Designing a nanobody against a GIY-YIG domain protein

The nanobody covers a mostly helical surface on its target, a GIY-YIG catalytic domain-containing protein from Oxalobacteraceae. Two phenylalanines lie there among arginines, glutamines, an asparagine and a tryptophan.

Target sequence: MKQANSRKAELKAAYKLSPPPAGVVVIRHIGSGRALIEASRNPEGLLNRHRFQLGFGQHRYAALQADWRRDGAAAFDCAVVETLEPSSDPAVDAEAELAALLARHLQGCARGAANSYL

Starting nanobody: QVQLVESGGGSVQAGGSLRLSCAASGQTLSDLIVGWFRQAPGKEREGVAALLWSLGLTYYADSVKGRFTVSLDNAKNTVYLQMNSLKPEDTALYYCAAKGLEMLAEAGLVAWQYWGQGTQVTVSA

Modelled complex:
């Protein structure tokens, strides 16, 4: 019993080291609605990278960094908004599926638009 | 509670290299967010590089990207800044700093909880 539970914990630890499902992340300025929307094969990792860069004060998207510095991290909603279900079908093109998912989330927040940080 | 001590500063000609060290006591640097900052005369203190060891994240200011490398030696509880291809513009007082993981997203110098005394780097043309 104890050895079976320890092995389950070891398998859970190994699984946590595996990449999570691909998905779309959003960083949204709550007061303005302006957002950064991006796709990633590791969406939680991408959010942590953004938080890390924004906390350091030199994020590549200057408007996002300026709003973040002015209003603080609590003024933003940072989330993985959708993930792809893993597929066993070898005909499924995971990159195309992720691009399509991103395209749907970019409707209403297009690159270059005033409500986008891209 | 955490003490940070920088070393390795000095004078070097443009194109040269230096390696700064920041030895820590009180807490393990691999459990913290570690940053290198610099302040040139008449300028504000600016971030240069940062390391979040537990998540494998590094960050570099655009002005040093490709030339500087941050790393950590867990056994010595010491973070390093390897500075290559140094330019006169890199002349500054360099500081090691650290903050807890709870401050991950908090911007601004006030979020950095622990600071070293600084070590001078001077790059002559």
């Amino acid at each position: 019993m104890k050895q079976a539970n320890s092995r389950k914990a070891e398998l859970k630890a190994a699984y946590k080291l595996s990449p999570p499902p691909a998905g779309v992340v959003v960083i949204r300025h709550i007061g303005s609605g302006r957002a950064l929307i991006e796709a990633s094969r590791n969406p939680e990792g991408l959010l942590n990278r953004h938080r890390f860069q924004l906390g350091f004060g030199q994020h590549r998207y200057a408007a996002l960094q300026a709003d973040w510095r002015r209003d603080g991290a609590a003024a933003f909603d940072c989330a993985v908004v959708e993930t792809l279900e893993p597929s066993s079908d070898p005909a499924v093109d995971a990159e195309a599926e992720l691009a399509a998912l991103l395209a749907r989330h970019l409707q209403g927040c297009a690159r270059g638009a005033a409500n986008s940080y891209l | 509670q955490v003490q940070l001590v920088e070393s390795g500063g000095g004078s070097v000609q443009a194109g040269g290299s230096l390696r700064l060290s920041c030895a820590a006591s009180g807490q393990t640097l691999s459990d913290l967010i570690v940053g290198w900052f610099r302040q040139a005369p008449g300028k504000e203190r600016e971030g240069v590089a940062a390391l979040l060891w537990s998540l494998g994240l590094t960050y570099y200011a655009d002005s040093v990207k490709g030339r500087f490398t941050v790393s950590l030696d867990n056994a010595k509880n010491t973070v390093y800044l390897q500075m290559n291809s140094l330019k006169p513009e890199d002349t500054a007082l360099y500081y090691c700093a650290a903050k807890g993981l709870e401050m991950l997203a908090e911007a601004g110098l006030v979020a950095w909880q622990y600071w070293g005394q600084g070590t001078q780097v001077t790059v002559s043309a």

All structures and binding changes here are computed predictions, not measurements. Residues are numbered sequentially along each chain, without an antibody numbering scheme. Each candidate mutates the running best, initially the starting nanobody, and is compared with it.

1. What does W112H do in the binder's CDR3 loop? Result: The candidate ranks far worse. Trp112 rests against target Phe56, whereas the smaller, more polar histidine finds no steady partner. Contacts with target Arg51 and Gln53 also vanish, suggesting a disturbance beyond the mutated site.

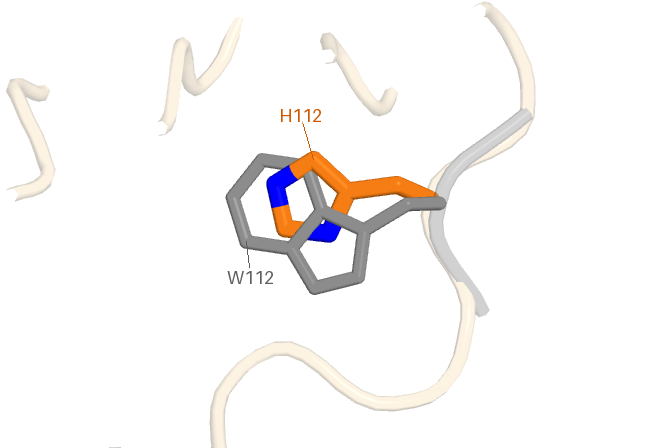
W112H, with the old binder laid onto the new pose, has the old side chain in gray and the new in orange; target residues, blue in close-ups, are too distant to appear. These views use one predicted model apiece and draw its polar contacts as dashes; the discussion ignores those that don't recur across predictions.

2. How does A50K/Y59R fare in CDR2? Result: It is expected to be a much weaker binder. Ala50 and Tyr59 both lie against target Phe52 and Phe56, and the mutant cannot be placed reliably. Two long, positive side chains may suit this aromatic patch poorly, though their effects cannot be separated.

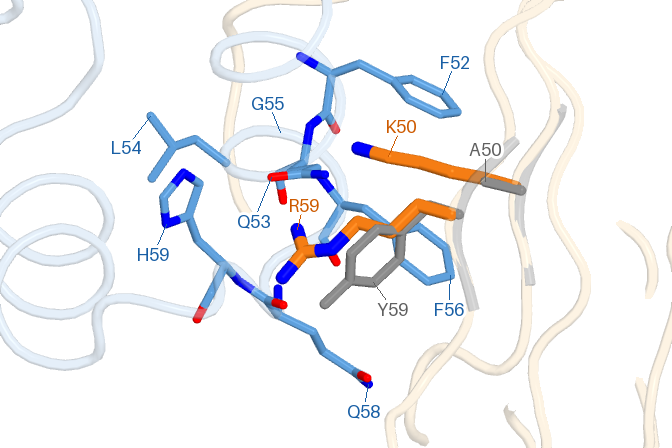
A50K/Y59R is laid onto the earlier pose, near target Phe52, Gln53, Phe56 and Gln58.

3. What follows from L52M in CDR2? Result: It comes out ahead in the prediction and becomes the running best. Methionine meets target Phe52 as leucine does, and its flexible chain may fit the ring more comfortably. Binder Phe37 and Trp112 lose contact with target Phe56, so the contacts alone do not explain the gain.

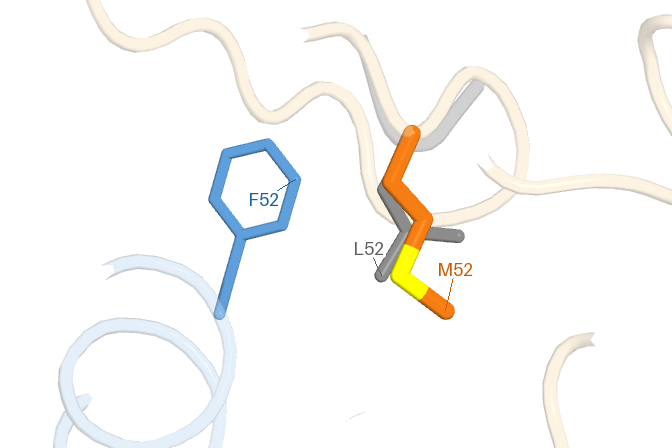
L52M is shown beside target Phe52.

4. What about M52V/L55V, also in CDR2? Result: The pair is predicted to impair binding severely. Met52 and Leu55 reach target Phe52 and Asn48, respectively, but the candidate has no dependable pose. Valine may be too short at one or both positions.

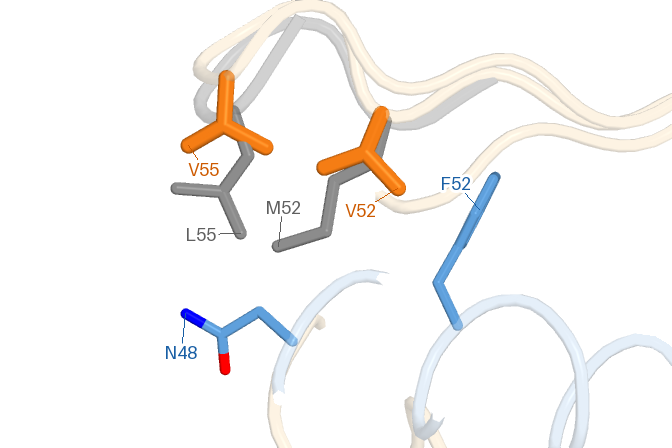
M52V/L55V is overlaid on the earlier pose with target Asn48 and Phe52.

5. How does A107L affect CDR3? Result: It is predicted to destabilize the complex greatly. Ala107 only grazes the target, while leucine presses against target Gly55, Trp68 and Arg69. However, binder Gly47 and Tyr59 lose their hydrogen bonds to target Gln58, and Tyr59 leaves target Gln53. The added packing may cost more elsewhere than it provides locally.

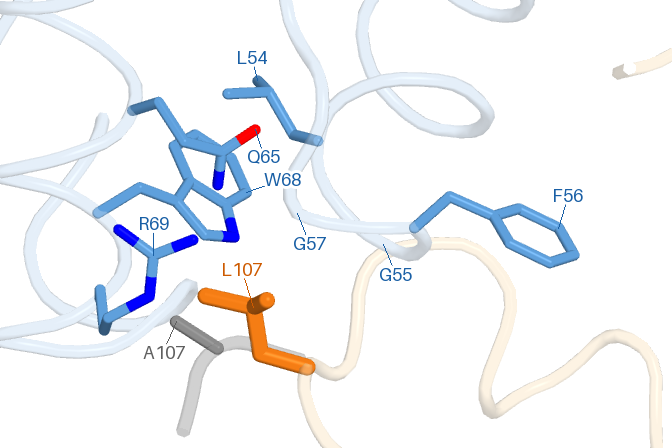
A107L appears with target residues including Gly55, Trp68 and Arg69.

6. What happens with L57N/A107T, spanning CDR2 and CDR3? Result: It ranks much worse. Leu57 contacts target Phe52 and Ala107 skims the surface near target Gly55; the mutant's placement is uncertain. Polar asparagine may cover the ring poorly, but threonine could also contribute.

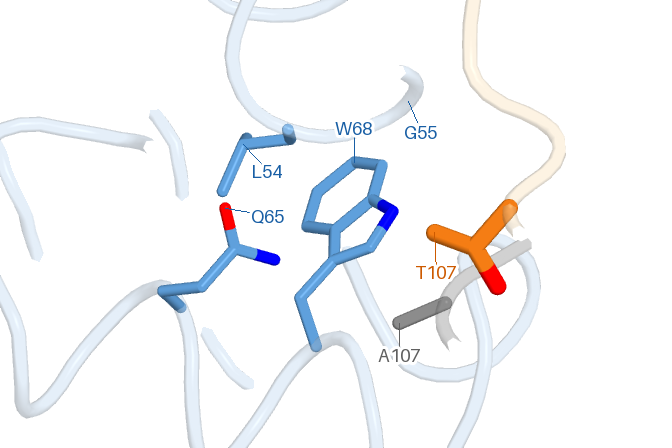
A107T is drawn with target Leu54, Gly55, Gln65 and Trp68.

7. What does exchanging CDR2 aromatics through Y59W do? Result: The candidate falls far behind in the prediction. Tryptophan retains contact with target Phe52, Phe56 and Gln58, but loses tyrosine's packing against Gln53 and hydrogen bond to the Gln58 backbone. Binder Gly47 also loses its hydrogen bond. Extra bulk seems a poor substitute for these polar links.

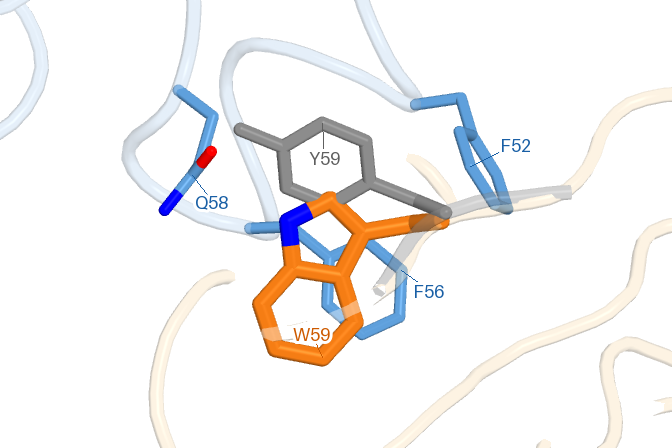
Y59W is shown with target Phe52, Phe56 and Gln58, the old binder laid onto the new pose.

8. How does the CDR2 pair L51V/L55R compare? Result: It is expected to be a weaker binder. Position 51 only brushes target Phe52 with either side chain. Arg55 replaces leucine's packing against target Asn48 with a hydrogen bond, and other packing contacts appear. The cost may lie in removing water from arginine or in weaker loop support from valine.

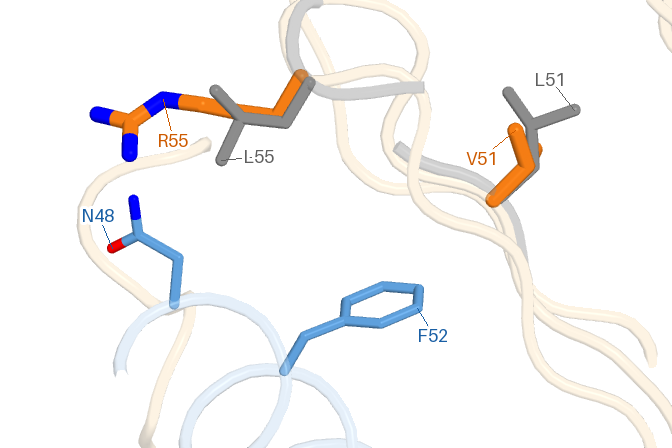
L51V/L55R appears alongside target Asn48 and Phe52.

9. What comes of K99R in CDR3? Result: A large loss of binding is predicted. Lys99 lightly touches target Gly55, while arginine has no lasting contact. The pose shifts, separating binder Ala50 from target Phe52 and breaking binder Gly47's hydrogen bond. Since the charge is unchanged, side-chain shape probably matters here.

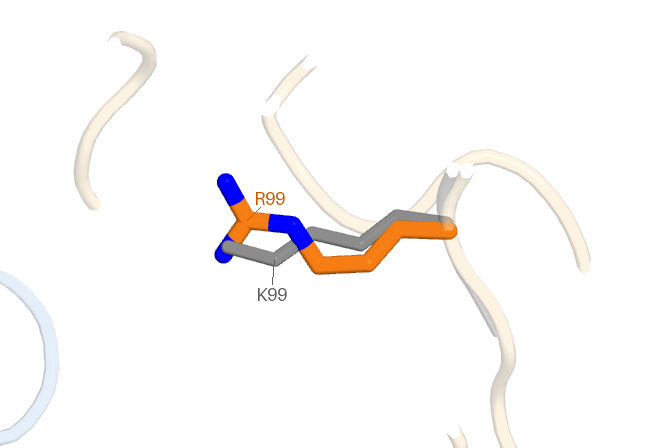
K99R is shown with the old binder laid onto the new pose and no target residue in range.

10. Where does A105K/G108R, in CDR3, rank? Result: It ranks far worse. Lys105 keeps alanine's contact with target Arg51 but loses its backbone hydrogen bond to target Trp68. Gly108 grazes target Gly55, whereas arginine finds no stable partner. The binder shifts and loses both hydrogen bonds to target Gln58, suggesting that this stretch accommodates the added bulk or charge poorly.

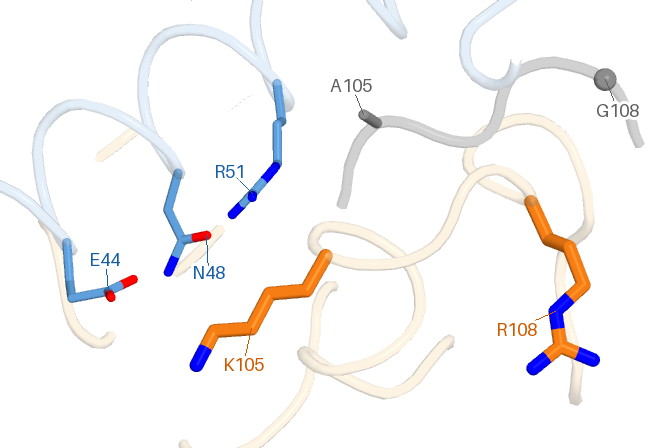
A105K/G108R is drawn with target Glu44, Asn48 and Arg51, the old binder superimposed on the new pose.

11. What is the effect of T58L/L104I, across CDR2 and CDR3? Result: The pair is predicted to improve binding and joins L52M in the running best. Position 58 still scarcely meets target Phe52, and Ile104 covers target Arg51 and Phe52 as leucine does. These unchanged contacts do not explain the gain, and neither mutation can be credited alone.

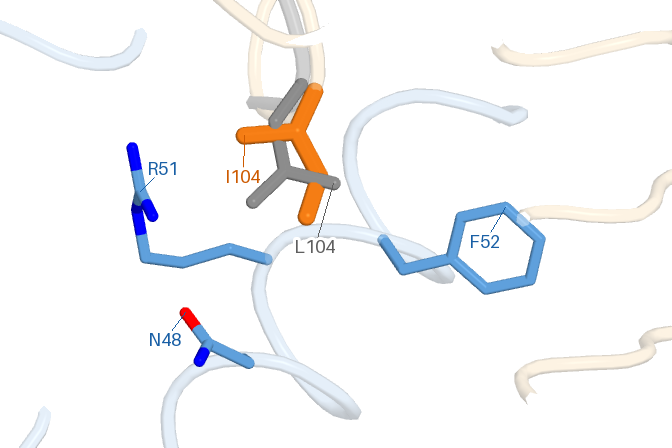
L104I is seen with target Asn48, Arg51 and Phe52.

12. How does CDR3 respond to E106P? Result: The candidate is expected to be a far weaker binder. Glu106 makes only glancing contact with target Gly55 and Ala73, yet no reliable pose emerges with proline. Its restricted backbone may distort the loop.

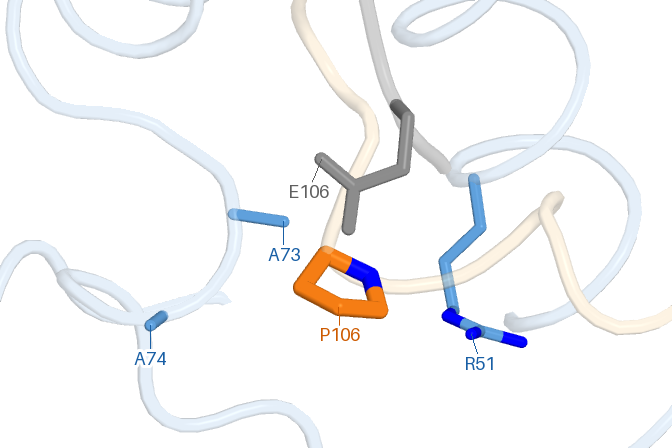
E106P is placed on the earlier pose near target Arg51, Ala73 and Ala74.

13. What does K99Y change in CDR3? Result: It comes out far behind in the prediction. A ring replaces the lysine that skirts target Gly55, and the binder's placement becomes uncertain. Together with K99R, this suggests that the loop prefers lysine's slender side chain.

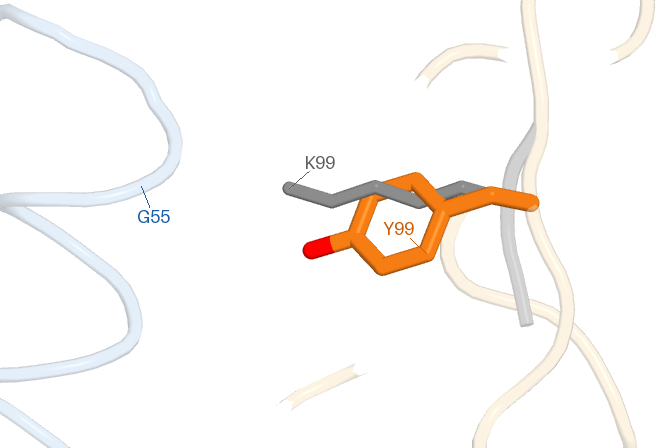
K99Y is laid onto the earlier pose beside target Gly55.

14. How does E106L fare in the same loop? Result: It is predicted to destabilize the complex substantially. Leucine still brushes target Gly55 but no longer Ala73. Some packing appears elsewhere, while binder Tyr59 loses target Gln53. Given the proline outcome, glutamate may contribute through charge or loop shape in ways its sparse contacts do not reveal.

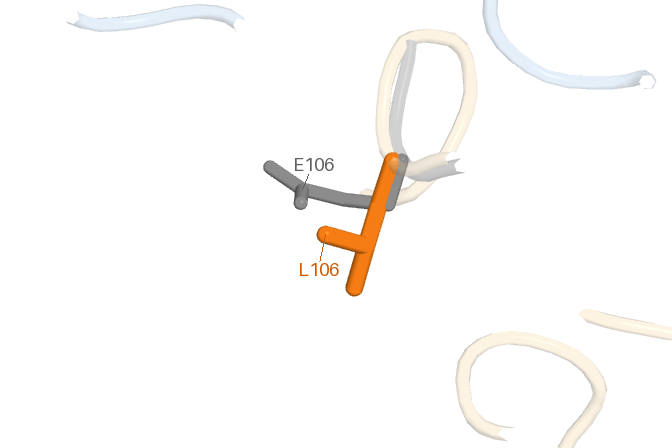
E106L appears with the old binder overlaid on the new pose and no target residue near enough to draw.

15. What happens when L57I/G108P alters CDR2 and CDR3? Result: The candidate ranks much worse. Leu57 now spans target Asn48, Arg49 and Phe52, and Gly108 lies at the edge of target Gly55. The mutant cannot be positioned with confidence. Altered branching, a stiffer backbone or both could be responsible.

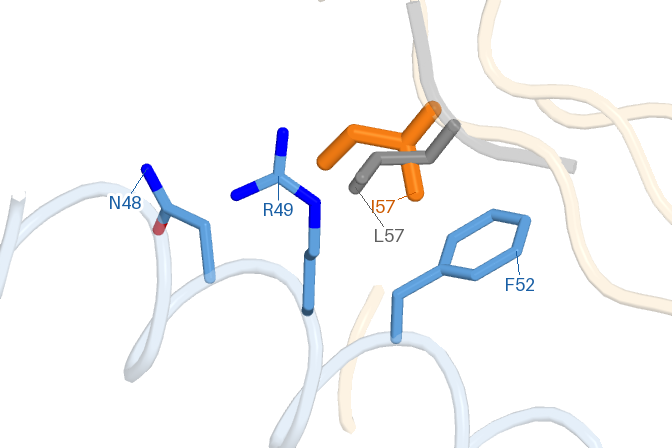
L57I is shown with target Asn48, Arg49 and Phe52.

16. What follows from Y59E in CDR2? Result: It is predicted to stabilize the complex and is carried into the running best. Glutamate keeps tyrosine's packing against target Gln53 and Phe56, adds Phe52, and hydrogen-bonds to Gln53. The bonds from binder positions 47 and 59 to target Gln58 disappear. The new polar link may compensate while glutamate's carbon chain meets the rings.

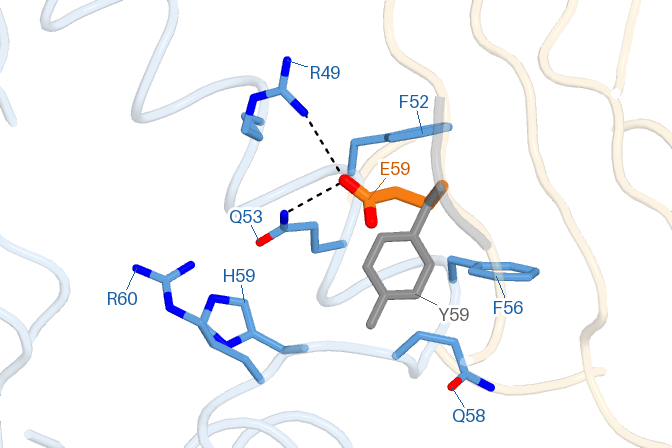
Y59E is drawn among target residues including Phe52, Gln53, Phe56 and Gln58.

17. How does the CDR3 mutation A107L behave in this background? Result: It ranks about the same and is not kept. Leucine turns alanine's faint contacts into packing against target Gly55 and Arg69, with no losses elsewhere. The hydrogen bonds to target Gln58 that it disrupts in candidate 5 are already absent, which may explain why it is now tolerated.

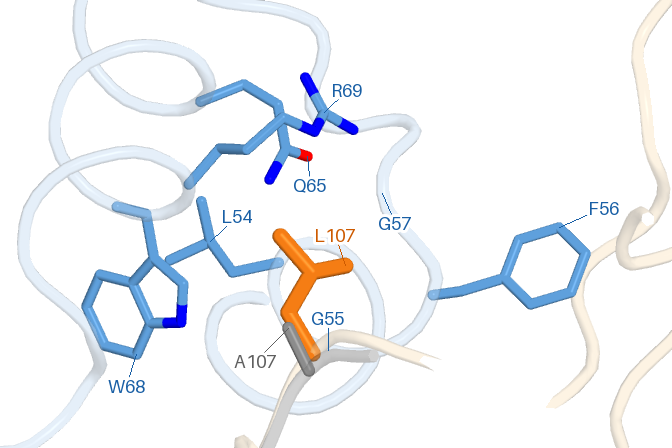
A107L is shown near target Gly55, Trp68 and Arg69, with the old binder laid onto the new pose.

The best design overall is candidate 16, which carries L52M/T58L/Y59E/L104I. It ranks far better than the starting nanobody, and its interface is predicted with confidence.

Final nanobody: QVQLVESGGGSVQAGGSLRLSCAASGQTLSDLIVGWFRQAPGKEREGVAALMWSLGLLEYADSVKGRFTVSLDNAKNTVYLQMNSLKPEDTALYYCAAKGLEMIAEAGLVAWQYWGQGTQVTVSA

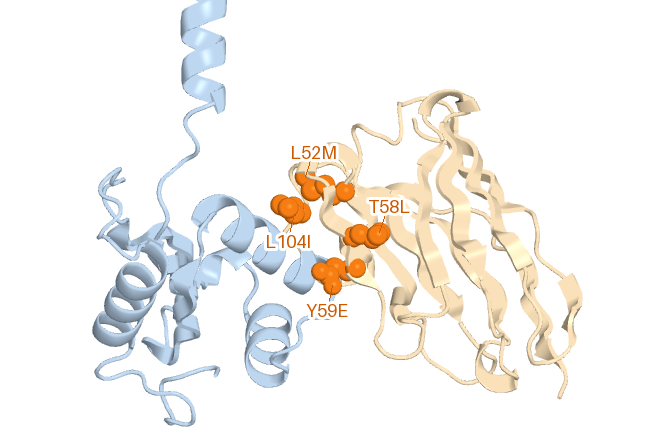
The whole final complex has the target in pale blue, the binder in pale orange and the side chains that differ from the start as orange spheres.

Against this target, the predictions favor mostly nonpolar packing around its Phe52 and Phe56. In the binder's CDR2, small Ala50 meets both rings, flexible Met52 covers Phe52, and Leu55 and Leu57 extend the cover to target Asn48 and Arg49. Binder position 59 appears to need both packing and a hydrogen bond, best supplied among the tested residues by glutamate reaching target Gln53. In CDR3, hydrophobic Ile104 and small Ala105 lie against target Arg51, with a backbone hydrogen bond from Ala105 to target Trp68. The evidence for binder Ile104 and Leu58 applies only to the pair.

The predictions also favor keeping binder Trp112, Lys99 and Glu106, although none makes a firm target contact in the final design. They disfavor the tested pairs that shorten CDR2's hydrophobic side chains or add positive charges, as well as candidates with proline in CDR3. Extra bulk at binder position 107 is neutral at best, so a new contact should be weighed against what it displaces.